How does an antibody grip a small, acidic protein whose exposed helices mix carboxylates with a few hydrophobic side chains? Covering the hydrophobic groups can pay, but any charge buried along the way gives up water and needs a new partner. Our target is an acyl carrier protein from Streptomyces, and our binder is an antibody Fv.

Target sequence: MQDLDDFVFLVSSEIGIPVTRDNVGASFDELPRWDSMLMLALLVMLERETQRRIAVPDALESTSLLDLYELAVAP

Starting Fv: VH: QVQLVQSGAEVRKPGASTKVSCKASGYTFTNYGIHWVRQAPGQGLEWMGIISTLQDFTTYAQKLQGRVTMTRDTSTSTVYMELSSLRSEDTAVYYCARRLPDRGSLPYAIAYWGQGTLVTVSS VL: QSVLTQPSSVSGTPGQRVTISCSGSSSNIGSSSVNWYQQLPGTAPKLLIYGNNKRPSGVPDRFSGSKSGTSASLAISGLQSEDEADYYCAAIDSRSNVVVFGGGTKLTVL

Computed backbone of the complex, before any changes:
Amino acid sequence: MQDLDDFVFLVSSEIGIPVTRDNVGASFDELPRWDSMLMLALLVMLERETQRRIAVPDALESTSLLDLYELAVAP
Amino acid sequence: QVQLVQSGAEVRKPGASTKVSCKASGYTFTNYGIHWVRQAPGQGLEWMGIISTLQDFTTYAQKLQGRVTMTRDTSTSTVYMELSSLRSEDTAVYYCARRLPDRGSLPYAIAYWGQGTLVTVSS
Amino acid sequence: QSVLTQPSSVSGTPGQRVTISCSGSSSNIGSSSVNWYQQLPGTAPKLLIYGNNKRPSGVPDRFSGSKSGTSASLAISGLQSEDEADYYCAAIDSRSNVVVFGGGTKLTVL
């Protein structure tokens, strides 16, 4: 949780999706500038930042950036 | 190794614009956004904004909205910061910077800095 | 006017331990990681501490950071004359989604 605001800033600033803490839990369909092609860029970034493999089926079941964050930081 | 090399010092009159360049090397340019931070003589660091080099998307400090424009050119691995309607208070060293390539955590930190570009605004 | 508050100066003698405080709010230090920068005269800032208490490669372990609530602290043990510099804290402000800096602290080594 304490890294969530770092994640929000990372996504908004580095990927270019204007998310905030208020809408990070919103469905991808509701996010401004969301493009499904950005999913791959986001997963590559998250694996690089966390040094963890994210299971593609789990990522594809995610409906929000918050879901992806929780996959990336899970034990 | 990661390098950020900036354009040279500039002298401008009030009301003019300045455009500072920052050429990146030693990494994949579109993987990292570029911050701009300025420092007036004898003063502290002031964050100006960041450009996403992946999507050419910008976030600016609210104080500078409307006067600052950041752009990038992926073919030359270069970002630009343009500040318009210059005032004497804009006299500062302007730095470009990039975040850490974090390994195993999400803490966000600016880590690599250009050498700085002095912009002097005087009549 | 900086968003994060630091003392304007601190001083110490070689071998002493000094601390530099950084005070913010729930929207920055209270909710995101604190970073510290060292700026030697005439040079660009250098990342000294990130993620509240982590040191990048090449930073000696006599530099340490901590965070409690909406405040952070940089500690320098075994003070050396080369540590004379300006020090800045930084954090992300989650309300505005920007980076904010402290006003800077000049460390003088006597």
């Amino acid at each position: 949780m304490q890294d969530l605001d770092d994640f929000v800033f990372l996504v908004s600033s580095e990927i270019g999706i204007p998310v905030t803490r208020d809408n990070v839990g919103a469905s991808f369909d509701e996010l401004p500038r969301w493009d499904s092609m950005l999913m791959l860029a986001l997963l590559v970034m998250l694996e690089r930042e966390t040094q963890r493999r994210i299971a593609v089926p789990d990522a594809l079941e995610s409906t929000s950036l918050l879901d992806l964050y929780e996959l990336a930081v899970a034990p | 190794q990661v390098q950020l090399v900036q354009s040279g010092a500039e002298v401008r009159k009030p009301g003019a614009s300045t455009k500072v360049s920052c050429k990146a090397s030693g990494y994949t340019f579109t993987n990292y956004g570029i911050h701009w931070v300025r420092q007036a003589p004898g003063q502290g660091l002031e964050w100006m904004g960041i450009i996403s080099t992946l999507q050419d998307f910008t976030t600016y400090a609210q104080k500078l909205q409307g006067r600052v424009t950041m752009t990038r050119d992926t073919s030359t691995s270069t970002v630009y910061m343009e500040l318009s309607s210059l005032r004497s208070e804009d006299t500062a060293v302007y730095y470009c910077a990039r975040r850490l390539p974090d390994r195993g955590s999400l803490p966000y930190a600016i880590a690599y800095w250009g050498q700085g570009t002095l912009v002097t605004v005087s009549s | 006017q900086s968003v994060l508050t630091q003392p304007s100066s601190v001083s110490g003698t070689p071998g002493q331990r000094v601390t530099i405080s950084c005070s913010g709010s729930s929207s920055n230090i209270g909710s995101s990681s604190v970073n510290w920068y060292q700026q030697l005269p005439g040079t660009a800032p250098k990342l000294l501490i990130y993620g509240n208490n982590k040191r990048p490669s090449g930073v000696p372990d006599r530099f340490s950071g901590s965070k409690s609530g909406t405040s952070a602290s940089l500690a320098i043990s075994g003070l050396q004359s080369e540590d004379e510099a300006d020090y800045y804290c930084a954090a992300i402000d989650s309300r505005s989604n920007v980076v904010v800096f402290g006003g800077g602290t000049k460390l003088t080594v006597l």

The structures and binding effects that follow are computed, and none has been measured. Binder residues carry H: or L: for the heavy or light chain, numbered sequentially along each, and target residues have no prefix. Every variant is compared with the parent sequence, the best design so far.

What does H:N31->V do in CDR-H1? Predicted binding is essentially unchanged. The asparagine rests against R48, whereas valine only grazes R48 and E14, so this contact appears to count for little.

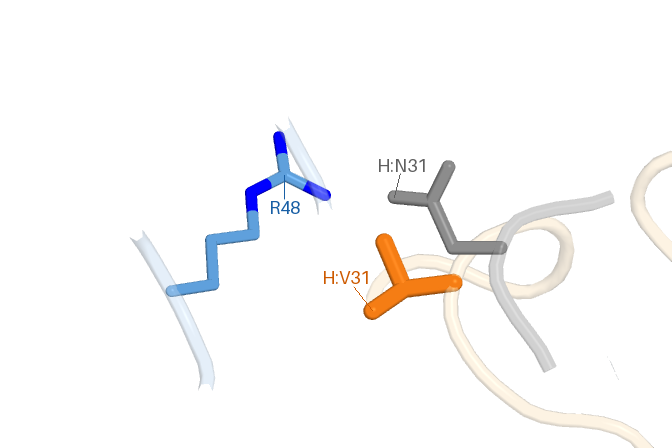
H:N31->V beside R48, with the old side chain gray, the new one orange and the target's residues blue. Here and below, any dashes link polar atoms that lie close in one sampled model; the text goes by what most predictions agree on, which may be fewer bonds.

What about H:G33->W together with H:F57->V? This variant is a far poorer predicted binder. In the parent, the H:G33 backbone hydrogen-bonds to E14, and H:F57 lies against G16 and R33. The variant cannot be placed reliably on the target. An indole may not fit where glycine sits so close, though the loss of the phenyl ring could also contribute.

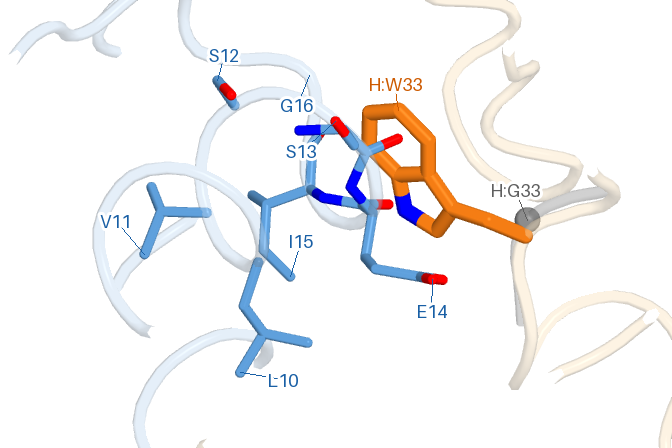
H:G33->W, laid onto the earlier design's pose, near S13, E14 and I15.

How does H:R99->W fare in CDR-H3? It is expected to reduce affinity sharply. The arginine touches L10 and forms salt bridges with E14 and E49, despite the nearby positive charge of R48. With tryptophan, no dependable binding geometry emerges, probably because a bulky, neutral ring cannot compensate those carboxylates.

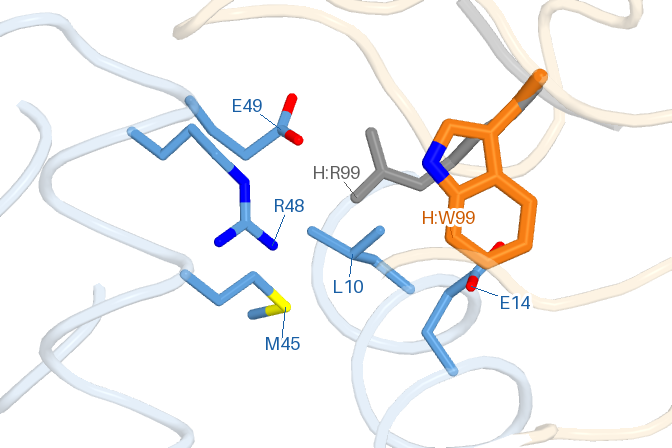
H:R99->W, laid onto the earlier design's pose, near E14, R48 and E49.

What happens in CDR-H2 with H:Q55->M and H:F57->N? The variant scores level with the parent. Methionine keeps the contact with L38 but replaces a hydrogen bond to the I15 backbone with packing against that residue. Asparagine gives up R33 and bonds to the G16 backbone. These exchanges may roughly cancel.

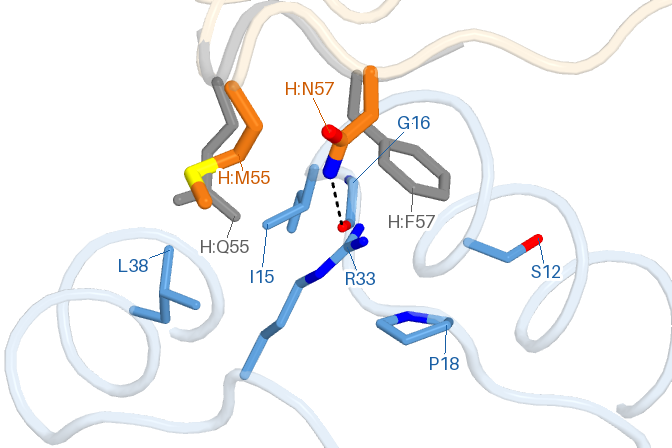
H:Q55->M and H:F57->N near I15, G16, R33 and L38.

What follows from H:R103->A and H:Y108->I, both in CDR-H3? The predicted gain is large. Alanine retains only a trace of the arginine's contact with Q51. The tyrosine spans D6, F9, L10 and E14, hydrogen-bonding to both acids, while isoleucine touches just F9. Meanwhile H:I50 reaches F9, and H:S52 gains a backbone hydrogen bond with S13. Smaller side chains may let the binder settle better around F9, although we cannot divide the credit. Both mutations enter the parent sequence.

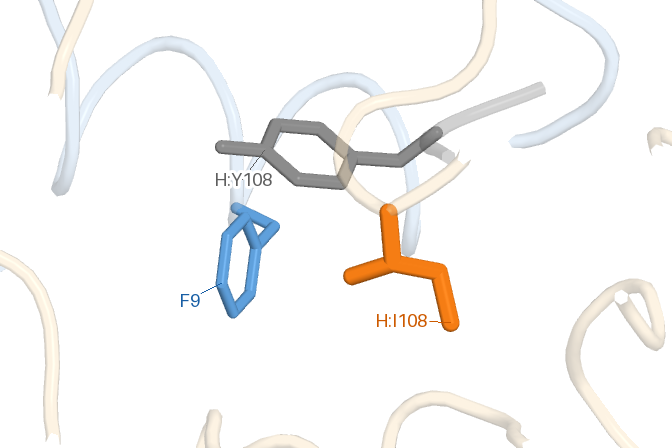
H:Y108->I beside F9, with the old binder laid onto the new pose.

Where do H:L106->D and L:S32->G take us? They give a predicted loss, and the parent stays. Leucine's packing on Q2 disappears, as does serine's light touch on D3 and D5, while H:H35 and H:I50 both lose F9. An added carboxylate may be unwelcome near the acidic N-terminus, but glycine could also loosen CDR-L1.

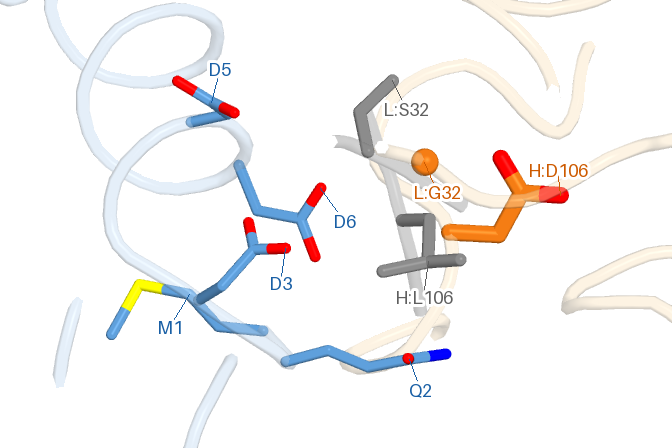
H:L106->D and L:S32->G near Q2, D3, D5 and D6.

What does H:F57->N do by itself? It scores below the parent. The phenyl ring now covers G16, I17, P18 and R33. Asparagine keeps only G16 of these and hydrogen-bonds to the side chain and backbone of S12. In this setting, the new bonds apparently do not repay the lost packing.

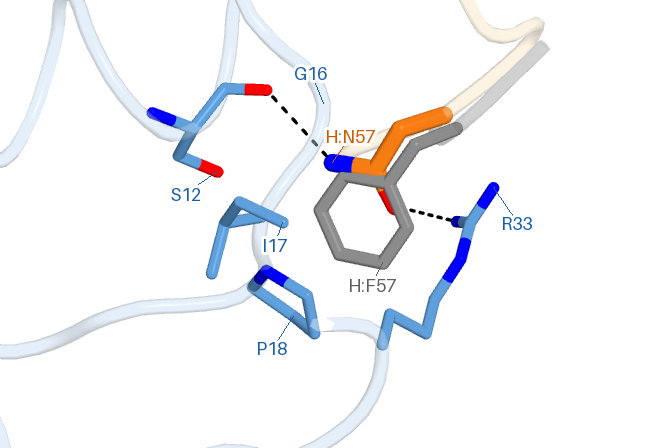
H:F57->N near S12, G16, I17, P18 and R33.

Suppose we combine H:G33->S, H:H35->Y, H:I51->V and H:L106->I? The result is a poorer predicted binder. The new serine touches S13 and hydrogen-bonds to E14, and tyrosine keeps histidine's contact with F9. However, valine loses a faint contact with S13, isoleucine leaves Q2 to skim D6, and H:S52 loses its bonds to the S13 and E14 backbones. That disruption may outweigh the additions, though no single mutation can be blamed.

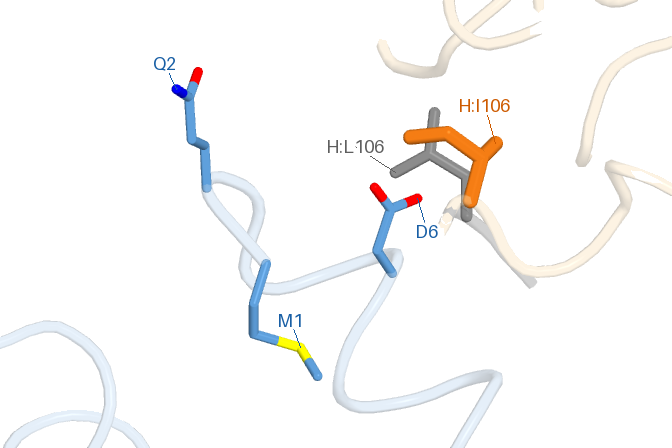
H:L106->I near M1, Q2 and D6.

Do H:N31->L and H:D56->E shift the balance? Expected affinity stays about the same. Before and after, H:31 only brushes E14 and R48, and H:56 only brushes R33. Both seem too peripheral for these substitutions to matter.

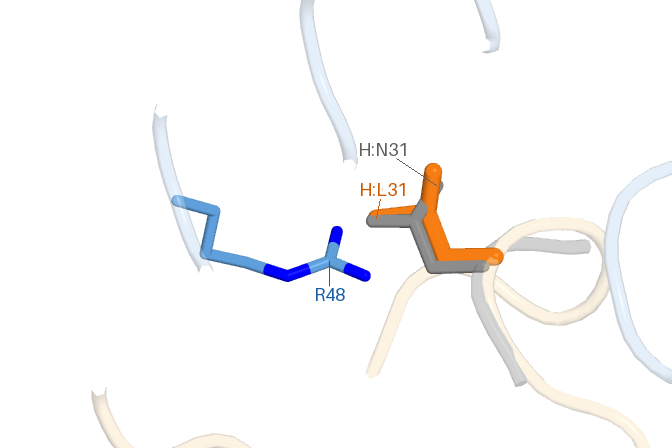
H:N31->L beside R48.

What is the effect of L:S31->D in CDR-L1? It is expected to reduce affinity. The serine hydroxyl donates a hydrogen bond to D5, and aspartate puts a negative charge beside that same carboxylate. An attraction becomes a repulsion, which likely explains the loss.

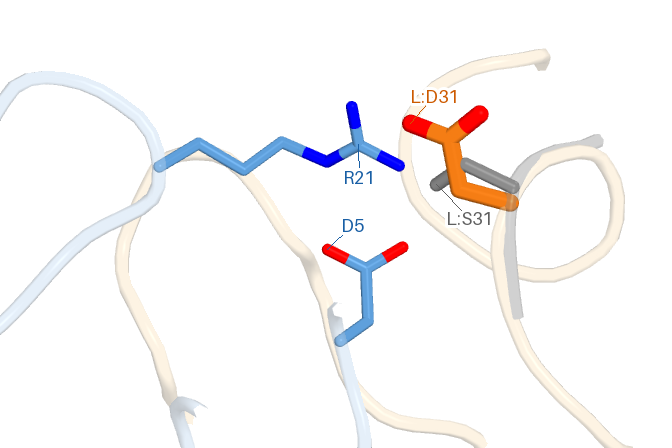
L:S31->D near D5 and R21.

How does the complex respond to H:L106->P? This variant is a better predicted binder and becomes the parent. Proline gives up leucine's contact with Q2 and only skims D6, but its neighbours engage. H:A103 gains a backbone hydrogen bond with M1 and touches E49, and the H:G104 backbone bonds to Q2. Since proline restricts backbone rotation, it may hold CDR-H3 in a shape that suits the target's N-terminus.

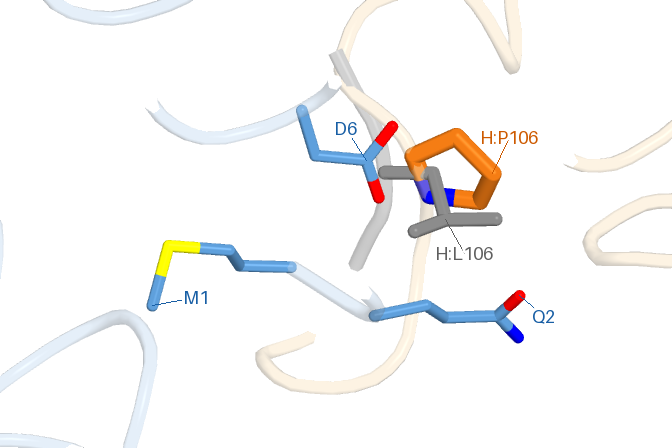
H:L106->P near M1, Q2 and D6.

What comes of H:N31->F, H:S52->D, L:S31->K and L:N97->A together? There is no clear predicted change. Phenylalanine remains marginal beside R48, aspartate loses serine's bond to the E14 backbone, and lysine trades D5 for R21. Alanine gives up asparagine's packing on V8 and F9 and its bonds to S12 and the V19 backbone. H:F57 picks up E14 and I15, but the contacts do not really explain why so many losses cost so little.

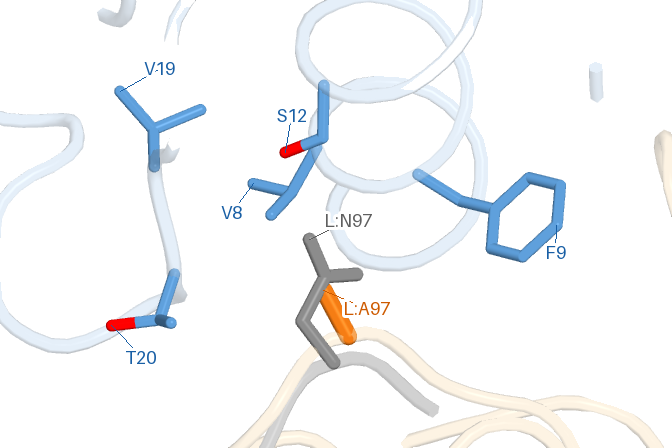
L:N97->A near V8, F9, S12 and V19.

And H:P107->L, within CDR-H3? It scores far below the parent. This proline nestles against D6, F9 and L10, and with leucine the model finds no trustworthy placement. Both residues are hydrophobic, so what matters is probably the ring's compact shape or its restraint on the loop.

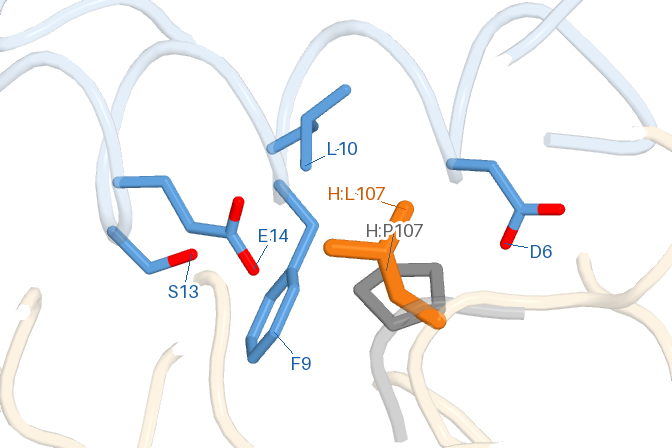
H:P107->L near D6, F9 and L10.

What if we pair H:F57->K with H:A103->T? Predicted affinity holds roughly steady. Lysine keeps G16 but loses the ring's contacts with S12, P18 and R33. Threonine keeps Q51 but loses E49 and the backbone bond with M1. New hydrogen bonds, from L:G51 to Q2 and from L:N97 to the V8 backbone, may compensate.

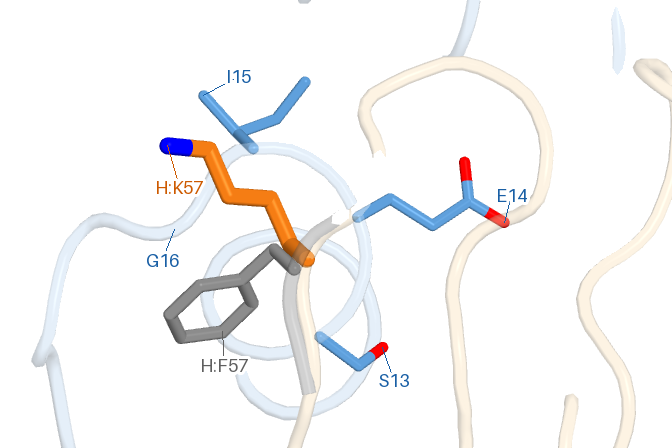
H:F57->K near E14, I15 and G16, with the old binder laid onto the new pose.

How do H:N31->L, H:S52->Y, H:F57->N and L:S31->H behave as a set? They are expected to enhance affinity, and all four are carried forward. Tyrosine lies against S13 and E14, without serine's backbone bond. Asparagine replaces the phenyl ring's packing with hydrogen bonds to the E14 and I15 backbones, and H:Q55 also bonds to E14. Leucine stays marginal, while histidine leaves D5 for R21 and the L:S32 backbone bonds to D5. Because H:F57->N alone gave a predicted loss in an earlier parent, its value probably depends on its surroundings, perhaps on the new tyrosine.

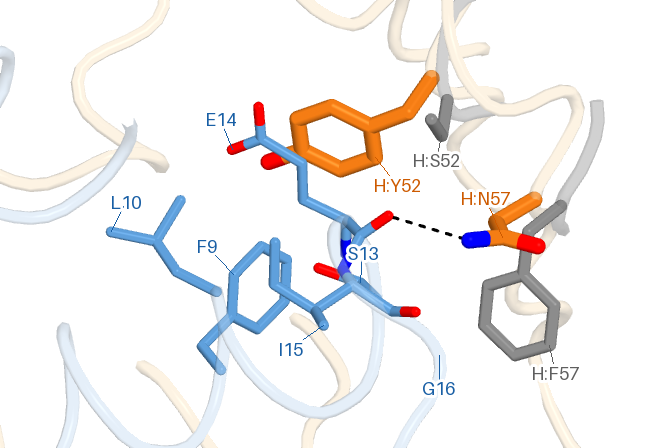
H:F57->N and H:S52->Y near S13, E14 and I15, with the old binder laid onto the new pose.

Does H:G104->A make a difference? The two sequences score about equally. Glycine lightly touches M1, Q2 and E49, and alanine just the first two, so this part of CDR-H3 appears to have room for a methyl group.

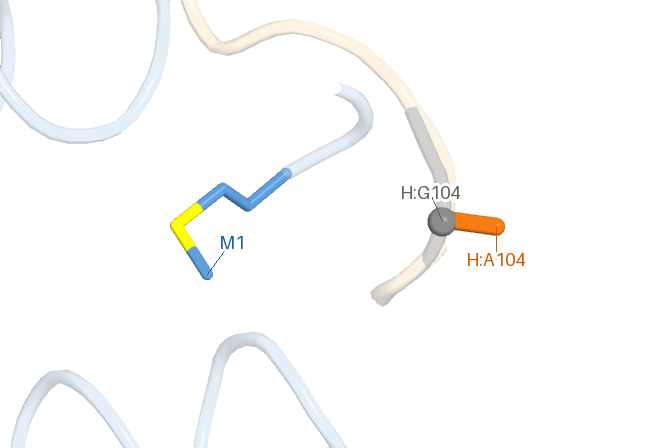
H:G104->A beside M1.

What happens on reverting L:H31->S? The predicted effect is neutral, and the parent keeps histidine. Serine drops the contact with R21 and restores the hydrogen bond to D5, while L:N97 loses F9. Histidine therefore seems unlikely to have driven the gain in the set that introduced it.

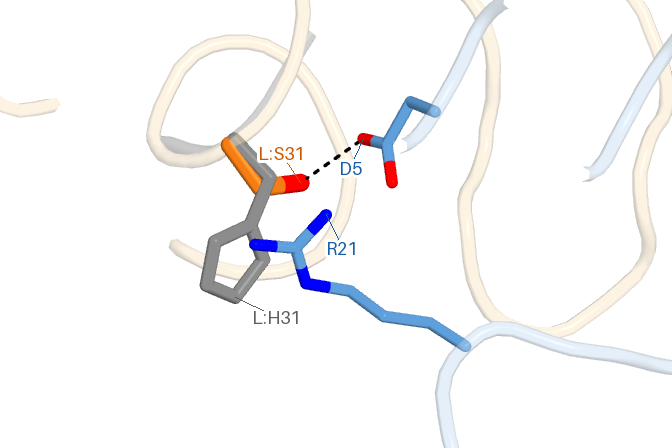
L:H31->S near D5 and R21.

The best design overall carries H:N31->L, H:S52->Y, H:F57->N, H:R103->A, H:L106->P, H:Y108->I and L:S31->H. It is a far better predicted binder than the starting Fv, and its interface is modelled with confidence.

Final Fv: VH: QVQLVQSGAEVRKPGASTKVSCKASGYTFTLYGIHWVRQAPGQGLEWMGIIYTLQDNTTYAQKLQGRVTMTRDTSTSTVYMELSSLRSEDTAVYYCARRLPDAGSPPIAIAYWGQGTLVTVSS VL: QSVLTQPSSVSGTPGQRVTISCSGSSSNIGHSSVNWYQQLPGTAPKLLIYGNNKRPSGVPDRFSGSKSGTSASLAISGLQSEDEADYYCAAIDSRSNVVVFGGGTKLTVL

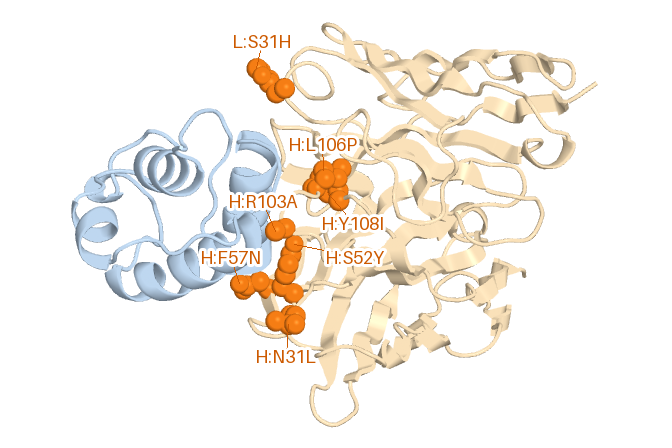
The whole final complex, with the target pale blue, the binder pale orange and the side chains that differ from the start as orange spheres.

So what does this target want? The predictions favor compact hydrophobic side chains around F9, supplied by H:I50, H:P107, H:I108, L:I92 and L:V99. They favor arginine at H:99, paired with E49, and proline at H:106, with the nearby CDR-H3 backbone bonding to M1. Along S13 to I15, they favor the combination of an aromatic H:Y52 with the hydrogen-bonding amides of H:Q55 and H:N57. Light-chain hydrogen bonds to Q2, D3 and D5 complete the interface, while H:31 tolerates varied side chains and L:31 accepts serine or histidine.

The same predictions argue against a negative charge facing D5, tryptophan in place of H:R99 and leucine in place of H:P107. Bulk at H:33 and an acid at H:106 are also suspect, though neither was tested alone. Extra hydrogen bonds do not guarantee a predicted gain here, so each side chain is best judged together with its neighbours.